The target was a bacterial protein containing a HicB-like antitoxin domain. Its binding site lay along an exposed β-strand, with neighboring helices and a C-terminal loop.

Target sequence: MKFKAVIRKGEDFGYVAEVPSLPGCVSQGDSIRKAIANIKEAIGLYIEDMKPEEIKKAADSKTELYEIAV

Starting minibinder, 83 residues: NGEIYRYTAAFTFDVLLPSGEDFIEYYPPRSVEATEEEFRRLLAEAVARNEQEVREEVAKDFGVSESEIKITPETFVSAELLN

Modelled complex:
Amino acid sequence: MKFKAVIRKGEDFGYVAEVPSLPGCVSQGDSIRKAIANIKEAIGLYIEDMKPEEIKKAADSKTELYEIAV
Amino acid sequence: NGEIYRYTAAFTFDVLLPSGEDFIEYYPPRSVEATEEEFRRLLAEAVARNEQEVREEVAKDFGVSESEIKITPETFVSAELLN
């Protein structure tokens, strides 16, 4: 099951990663690679309390691209 | 000259690594007051500059060559005429 991560630069240094289909699932790192590694770990923790159908719906979501726009 | 608008723009880069791993680099909305001509120039310059910076940084961070990275940009723009 694959989630799309969205990376942006942090306010001072580093990078912030988030998963739009999992509200509040965020991480950061001092490089893009580290931010991605950390968001993968955060996803694992986030979905532990979700039902399988909710996990699948979030993984298949496309709405995150429109939430970036404006 | 042309009319002055408040343009709000965001853009993304869909980054695909040779491994098949992909992610989005996101540049949040920012606004500028400009004519359409000046805005189009500023946006094009910002996208081109940031795409190259992403390519260089990702190549270094992931240990791949710049030519192995596929980047697909997308822009999102709105405009409001200033009174």

All structures were computed models, and the binding outcomes drawn from them were predictions rather than measurements.

Initially, the binder's second strand paired with target Ala5 and Ile7 through the backbones of Ile24 and Tyr26, while its Phe23 and Phe62 rested against target Ile32. Each design changed binder residues in the parent, the best design up to that point.

## Design 1

With phenylalanine in place of Glu25, glutamate in place of Arg30, lysine in place of Ser65 and isoleucine in place of Phe76, the design outperformed the start in silico and became the parent. Glu25 had touched only target Ile7, whereas Phe25 also reached Arg8, Lys9, Tyr15 and Ile32. A ring plausibly suited their nonpolar surfaces better than a carboxylate, although its effect was not isolated. Position 76 shifted from target Ala69 to Leu65 and Tyr66; positions 30 and 65 made no lasting contact.

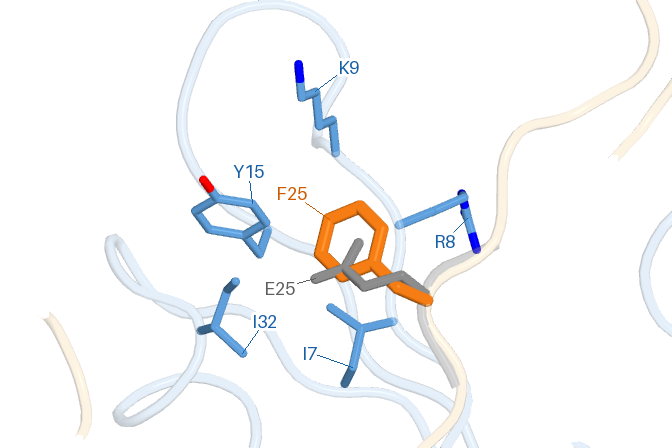
Phenylalanine (orange) in place of Glu25 (gray), with target Ile7, Arg8, Lys9, Tyr15 and Ile32 (blue). Only one of the repeated predictions is pictured each time, with dashes for its possible hydrogen bonds; the text counts only contacts that most of the models share.

## Design 2

Lysine in place of Pro29 and tryptophan in place of Glu53 made binding more likely, by the model, and both were kept. Glu53 had formed a salt bridge with target Lys9; Trp53 instead lay against both Lys9 and Tyr15. The broad indole may have more than repaid the lost charge pair. Position 29 still only grazed target Ala69.

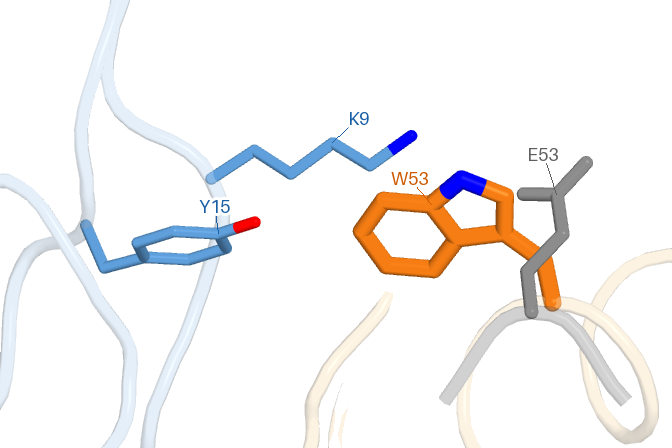
Tryptophan in place of Glu53, with target Lys9 and Tyr15.

## Design 3

Phenylalanine in place of Glu74, with valine in place of Ile76, underperformed the parent in silico. Both positions lost target Leu65: the new ring found no stable partner, and the shorter valine retained only Tyr66. Poorer coverage of this loop probably contributed.

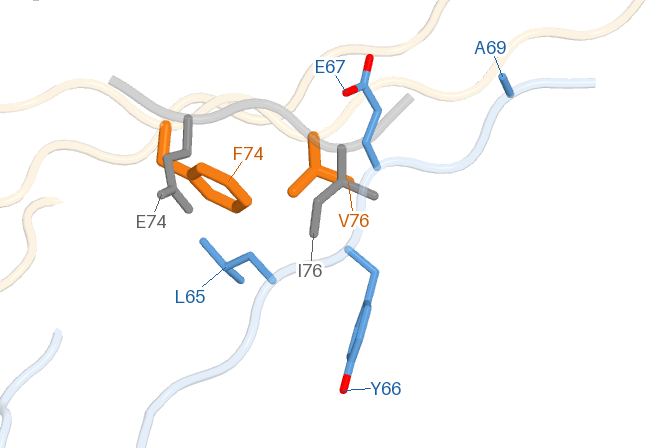
Valine in place of Ile76 and phenylalanine in place of Glu74, with target Leu65 and Tyr66.

## Design 4

By the model, binding was far less likely with phenylalanine in place of Glu57 and glutamine in place of Phe62. No reliable complex emerged. In the parent, Glu57 touched target Ile32 and Phe62 covered Ile32, Arg33 and Ile36, a largely hydrophobic patch that presumably suited a polar amide poorly.

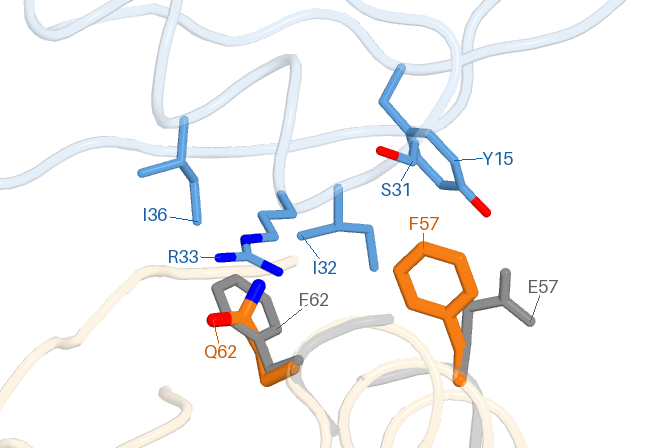
Phenylalanine in place of Glu57 and glutamine in place of Phe62, overlaid on the parent's pose beside target Ile32, Arg33 and Ile36.

## Design 5

A design with glutamate in place of Lys29 and serine in place of Asp61 underperformed in silico. Ser61 kept the hydrogen bond to the backbone of target Ile32 and added bonding to Arg33, while Glu29 settled against target Ala69. Losses elsewhere may have outweighed these gains: binder Tyr26 no longer bonded to target Ile68, and binder Glu74 left target Leu65.

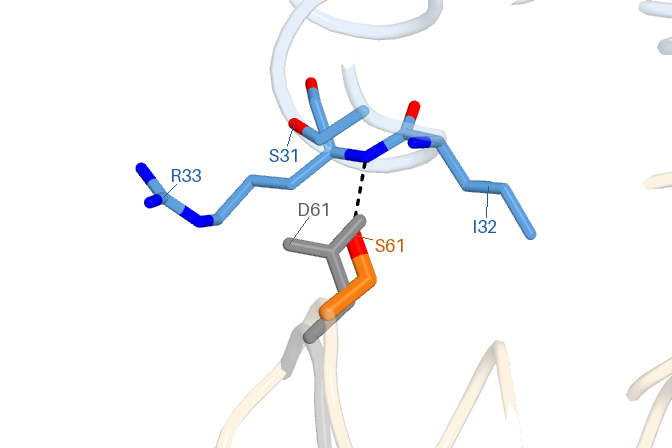
Serine in place of Asp61, with target Ser31, Ile32 and Arg33.

## Design 6

Tryptophan in place of Phe23, tyrosine in place of Ile24, valine in place of Glu57 and isoleucine in place of Phe62 greatly underperformed in silico. The binder's placement became uncertain. Phe23 had fitted against target Ile7, Ile32 and Ile36, and Ile24 against target Lys4, Val6, Thr63 and Ile68, so bulkier side chains may have crowded the paired strands.

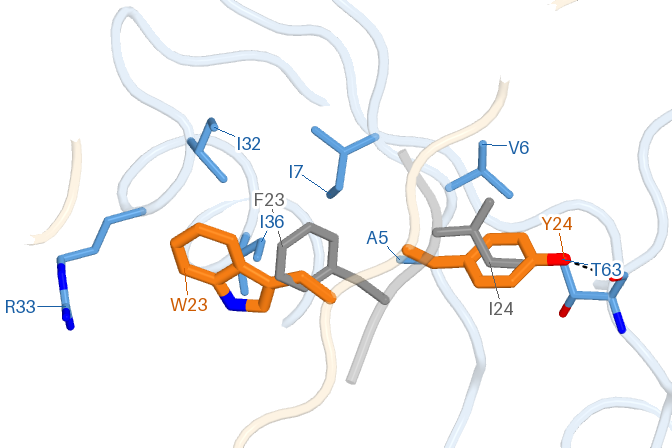
Tyrosine in place of Ile24 and tryptophan in place of Phe23, with target Val6, Ile7, Ile32 and Ile36.

## Design 7

With arginine in place of Glu21 and histidine in place of Phe62, the design was much less likely to bind, by the model. It had no dependable bound position. Reversing the charge presumably broke the salt bridge to target Lys40, while histidine offered target Ile32 and Ile36 a smaller, more polar ring.

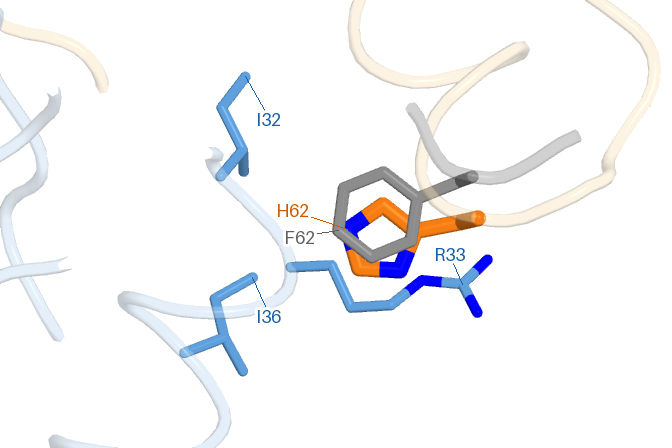
Histidine in place of Phe62, with target Ile32, Arg33 and Ile36.

## Design 8

Lysine in place of Ile24 and valine in place of Asp61 underperformed by a wide margin in silico. The complex was too uncertain to interpret. Lysine would have brought positive charge beside target Lys4 and nonpolar Val6, and valine's side chain could not hydrogen-bond to the backbone of target Ile32.

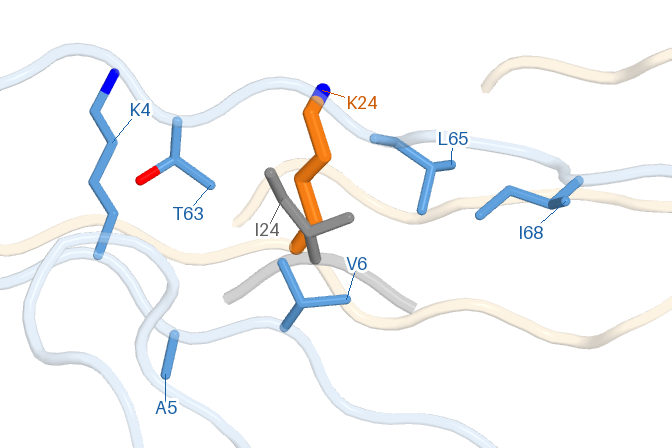
Lysine in place of Ile24, with target Lys4, Val6, Thr63 and Ile68.

## Design 9

The model rated binding far less likely with asparagine in place of Asp22, arginine in place of Ile24, valine in place of Phe25 and asparagine in place of Phe62. It found no convincing arrangement. Possible causes included losing Asp22's salt bridges to target Lys2 and Lys4, adding positive charge nearby, and removing both rings from target Ile32.

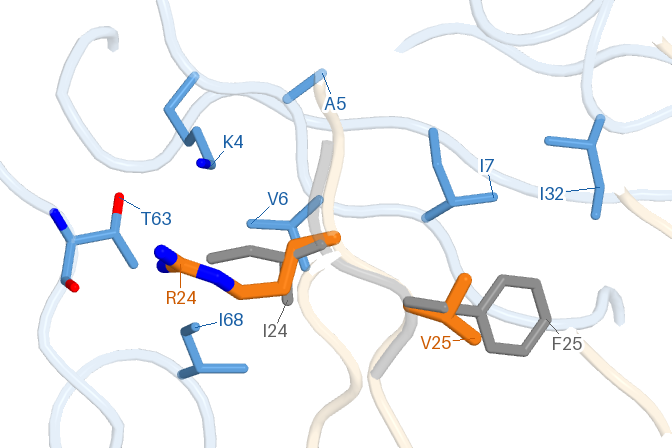
Arginine in place of Ile24 and valine in place of Phe25, overlaid on the parent's pose beside target Lys4, Val6, Ile7 and Ile32.

## Design 10

Isoleucine in place of Trp53, together with alanine in place of Asp61, strongly underperformed in silico. Ile53 no longer reached target Lys9 or Tyr15, and Ala61 lost the hydrogen bond to target Ile32, suggesting a more loosely anchored binder helix. Binder Phe25 also parted from target Arg8 and Lys9.

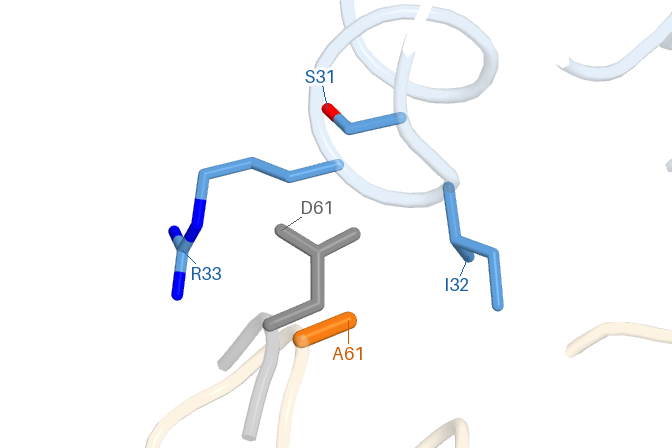
Alanine in place of Asp61, with target Ser31, Ile32 and Arg33.

## Design 11

Predicted binding became much less likely with isoleucine in place of Ala10 and proline in place of Asp61. Position 10 moved from target Ala69 to Glu67. Pro61 merely brushed target Ser31 and Arg33, gave up the hydrogen bond to Ile32 and may have distorted its own helix. A new salt bridge from binder Lys29 to target Glu67 evidently did not compensate.

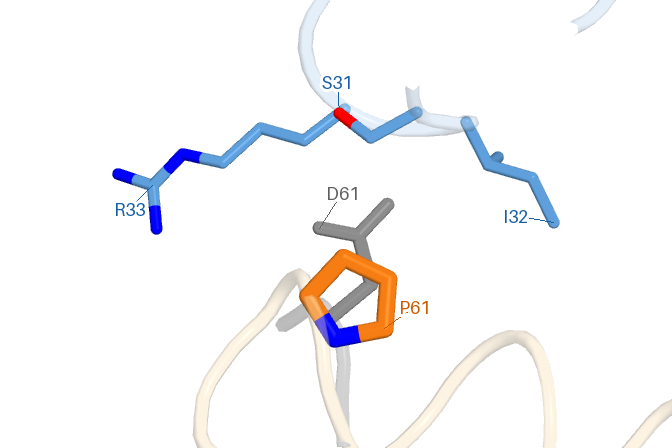
Proline in place of Asp61, with target Ser31, Ile32 and Arg33.

## Design 12

Asparagine in place of Gly2 and serine in place of Tyr26 outperformed the parent in silico and were carried forward. Ser26 retained backbone pairing with target Ile7 but lost tyrosine's contacts with Val6, Arg8, Ile68 and Ala69. Binder position 2 stayed off the interface, so the contacts did not explain the gain.

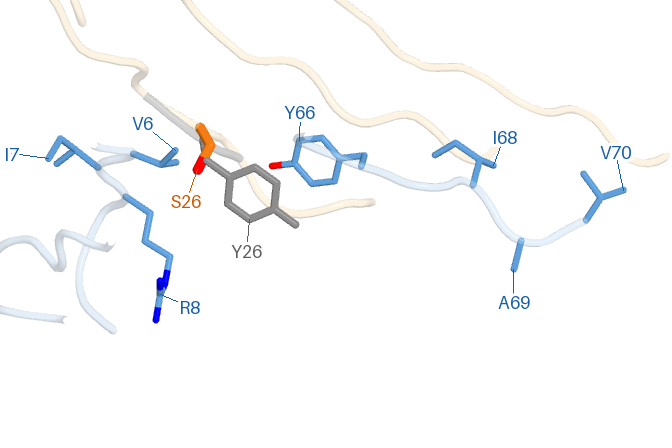
Serine in place of Tyr26, with target Val6, Ile7, Arg8, Ile68 and Ala69.

## Design 13

With leucine in place of Phe11 and tyrosine in place of Ser26, the design roughly matched the parent in silico and was not adopted. The restored tyrosine covered target Val6, Ile7, Arg8 and Ile68 and hydrogen-bonded to Glu18, without apparent net benefit. Neither residue at position 11 engaged the target.

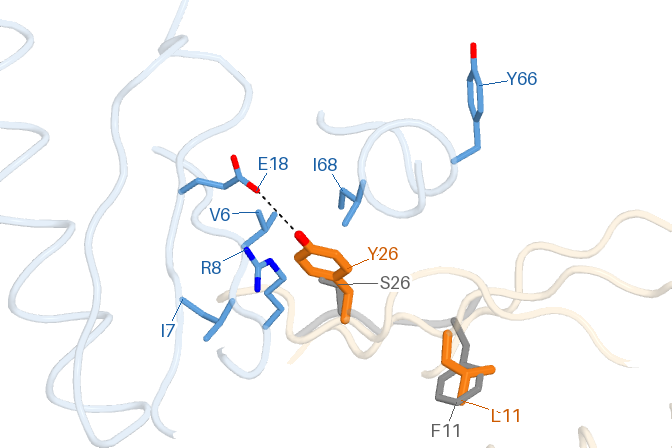
Tyrosine in place of Ser26 and leucine in place of Phe11, with target Val6, Arg8, Glu18 and Ile68.

## Design 14

Tyrosine in place of Ser26, now with valine in place of Ala34, made binding less likely, by the model. The ring regained target Val6, Arg8, Ile68 and Ala69, while position 34 remained out of contact. Binder Gly20 lost its backbone hydrogen bond to target Lys2, but the cause of the decline was unclear.

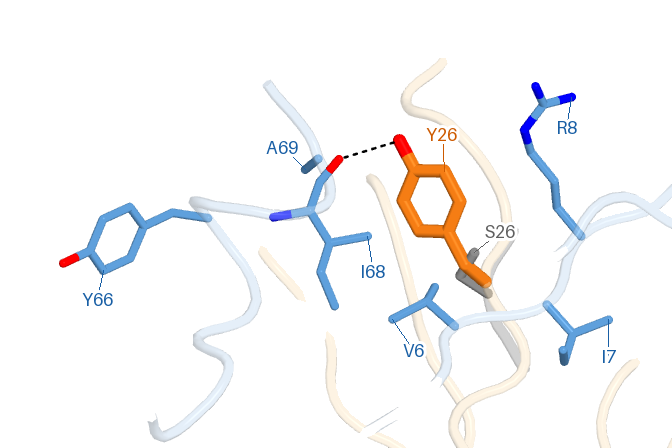
Tyrosine in place of Ser26, with target Val6, Arg8, Ile68 and Ala69.

## Design 15

The design carrying glutamate in place of Ala10 and leucine in place of Ile24 greatly underperformed in silico. Leu24 preserved strand pairing but lost target Thr63, and binder Thr12 and Gly20 released target Leu65 and Lys2, respectively. Leucine may have suited the strand less well than β-branched isoleucine. Position 10 had no persistent contact before or after.

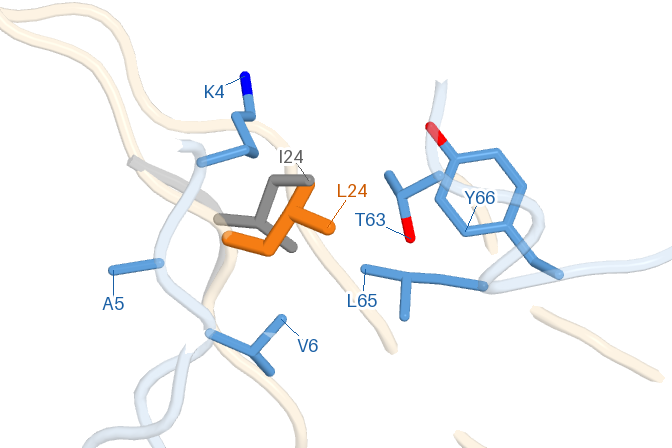
Leucine in place of Ile24, with target Lys4, Val6 and Thr63.

## Design 16

Leucine in place of both Asp14 and Ile24 left the design less likely to bind, by the model. This time Leu24 kept isoleucine's contacts, although binder Gly20 again lost target Lys2. Uncharged Leu14 could not sustain the salt bridge to target Lys4, a plausible cost.

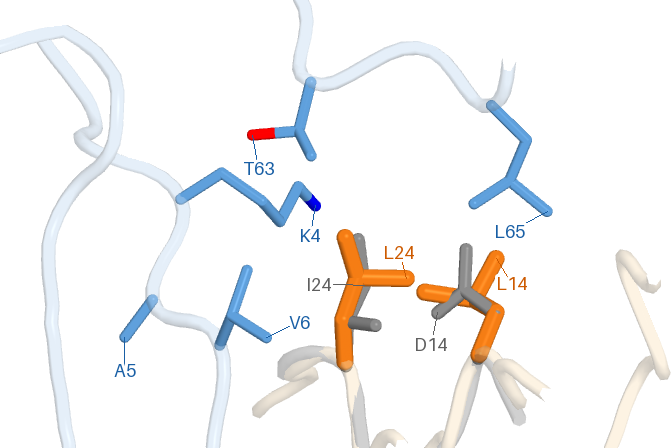
Leucine in place of Ile24 and Asp14, with target Lys4, Val6 and Thr63.

## Design 17

Asparagine in place of Thr12 and valine in place of Glu57 underperformed in silico. Asn12 lost target Leu65, perhaps for lack of threonine's methyl group. Val57 only skimmed target Ile32, against which the longer glutamate had rested. Binder Trp53 and Phe62 also lost target Tyr15 and Ile36, respectively.

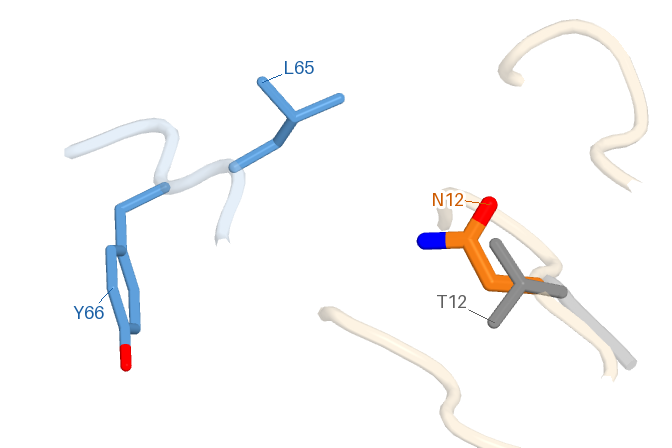
Asparagine in place of Thr12, with target Leu65 and Tyr66.

## Overall result

Design 12, which retained the changes from designs 1 and 2, was the best and far outperformed the start in silico.

Final sequence: NNEIYRYTAAFTFDVLLPSGEDFIFSYPKESVEATEEEFRRLLAEAVARNEQWVREEVAKDFGVKESEIKITPETIVSAELLN

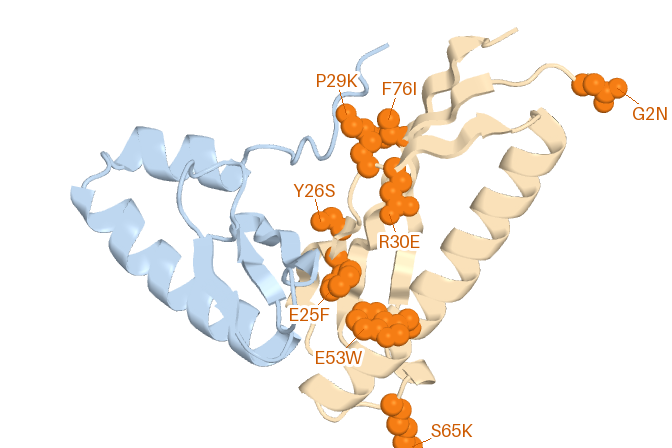
The final complex, with the target pale blue, the binder pale orange and side chains differing from the start as orange spheres.

Because changes always came in groups, individual preferences remained inferences. The predictions favored a binder strand paired with target Ala5 and Ile7, bearing β-branched Ile24 between aromatic Phe23 and Phe25; position 26 needed no large side chain. Acidic Asp14, Glu21 and Asp22 complemented nearby target lysines. On the binder helix, the model favored Trp53 against target Lys9 and Tyr15, Glu57 and Phe62 against target Ile32, and Asp61 bonded to that residue's backbone. Binder Thr12 and Ile76 supplied nonpolar contact with the target's C-terminal loop.

The predictions argued against positive charge at binder positions 21 and 24, other replacements for Ile24 or Asp61, and smaller or more polar residues at positions 25, 53 and 62. Additional contacts alone did not reliably improve predicted binding.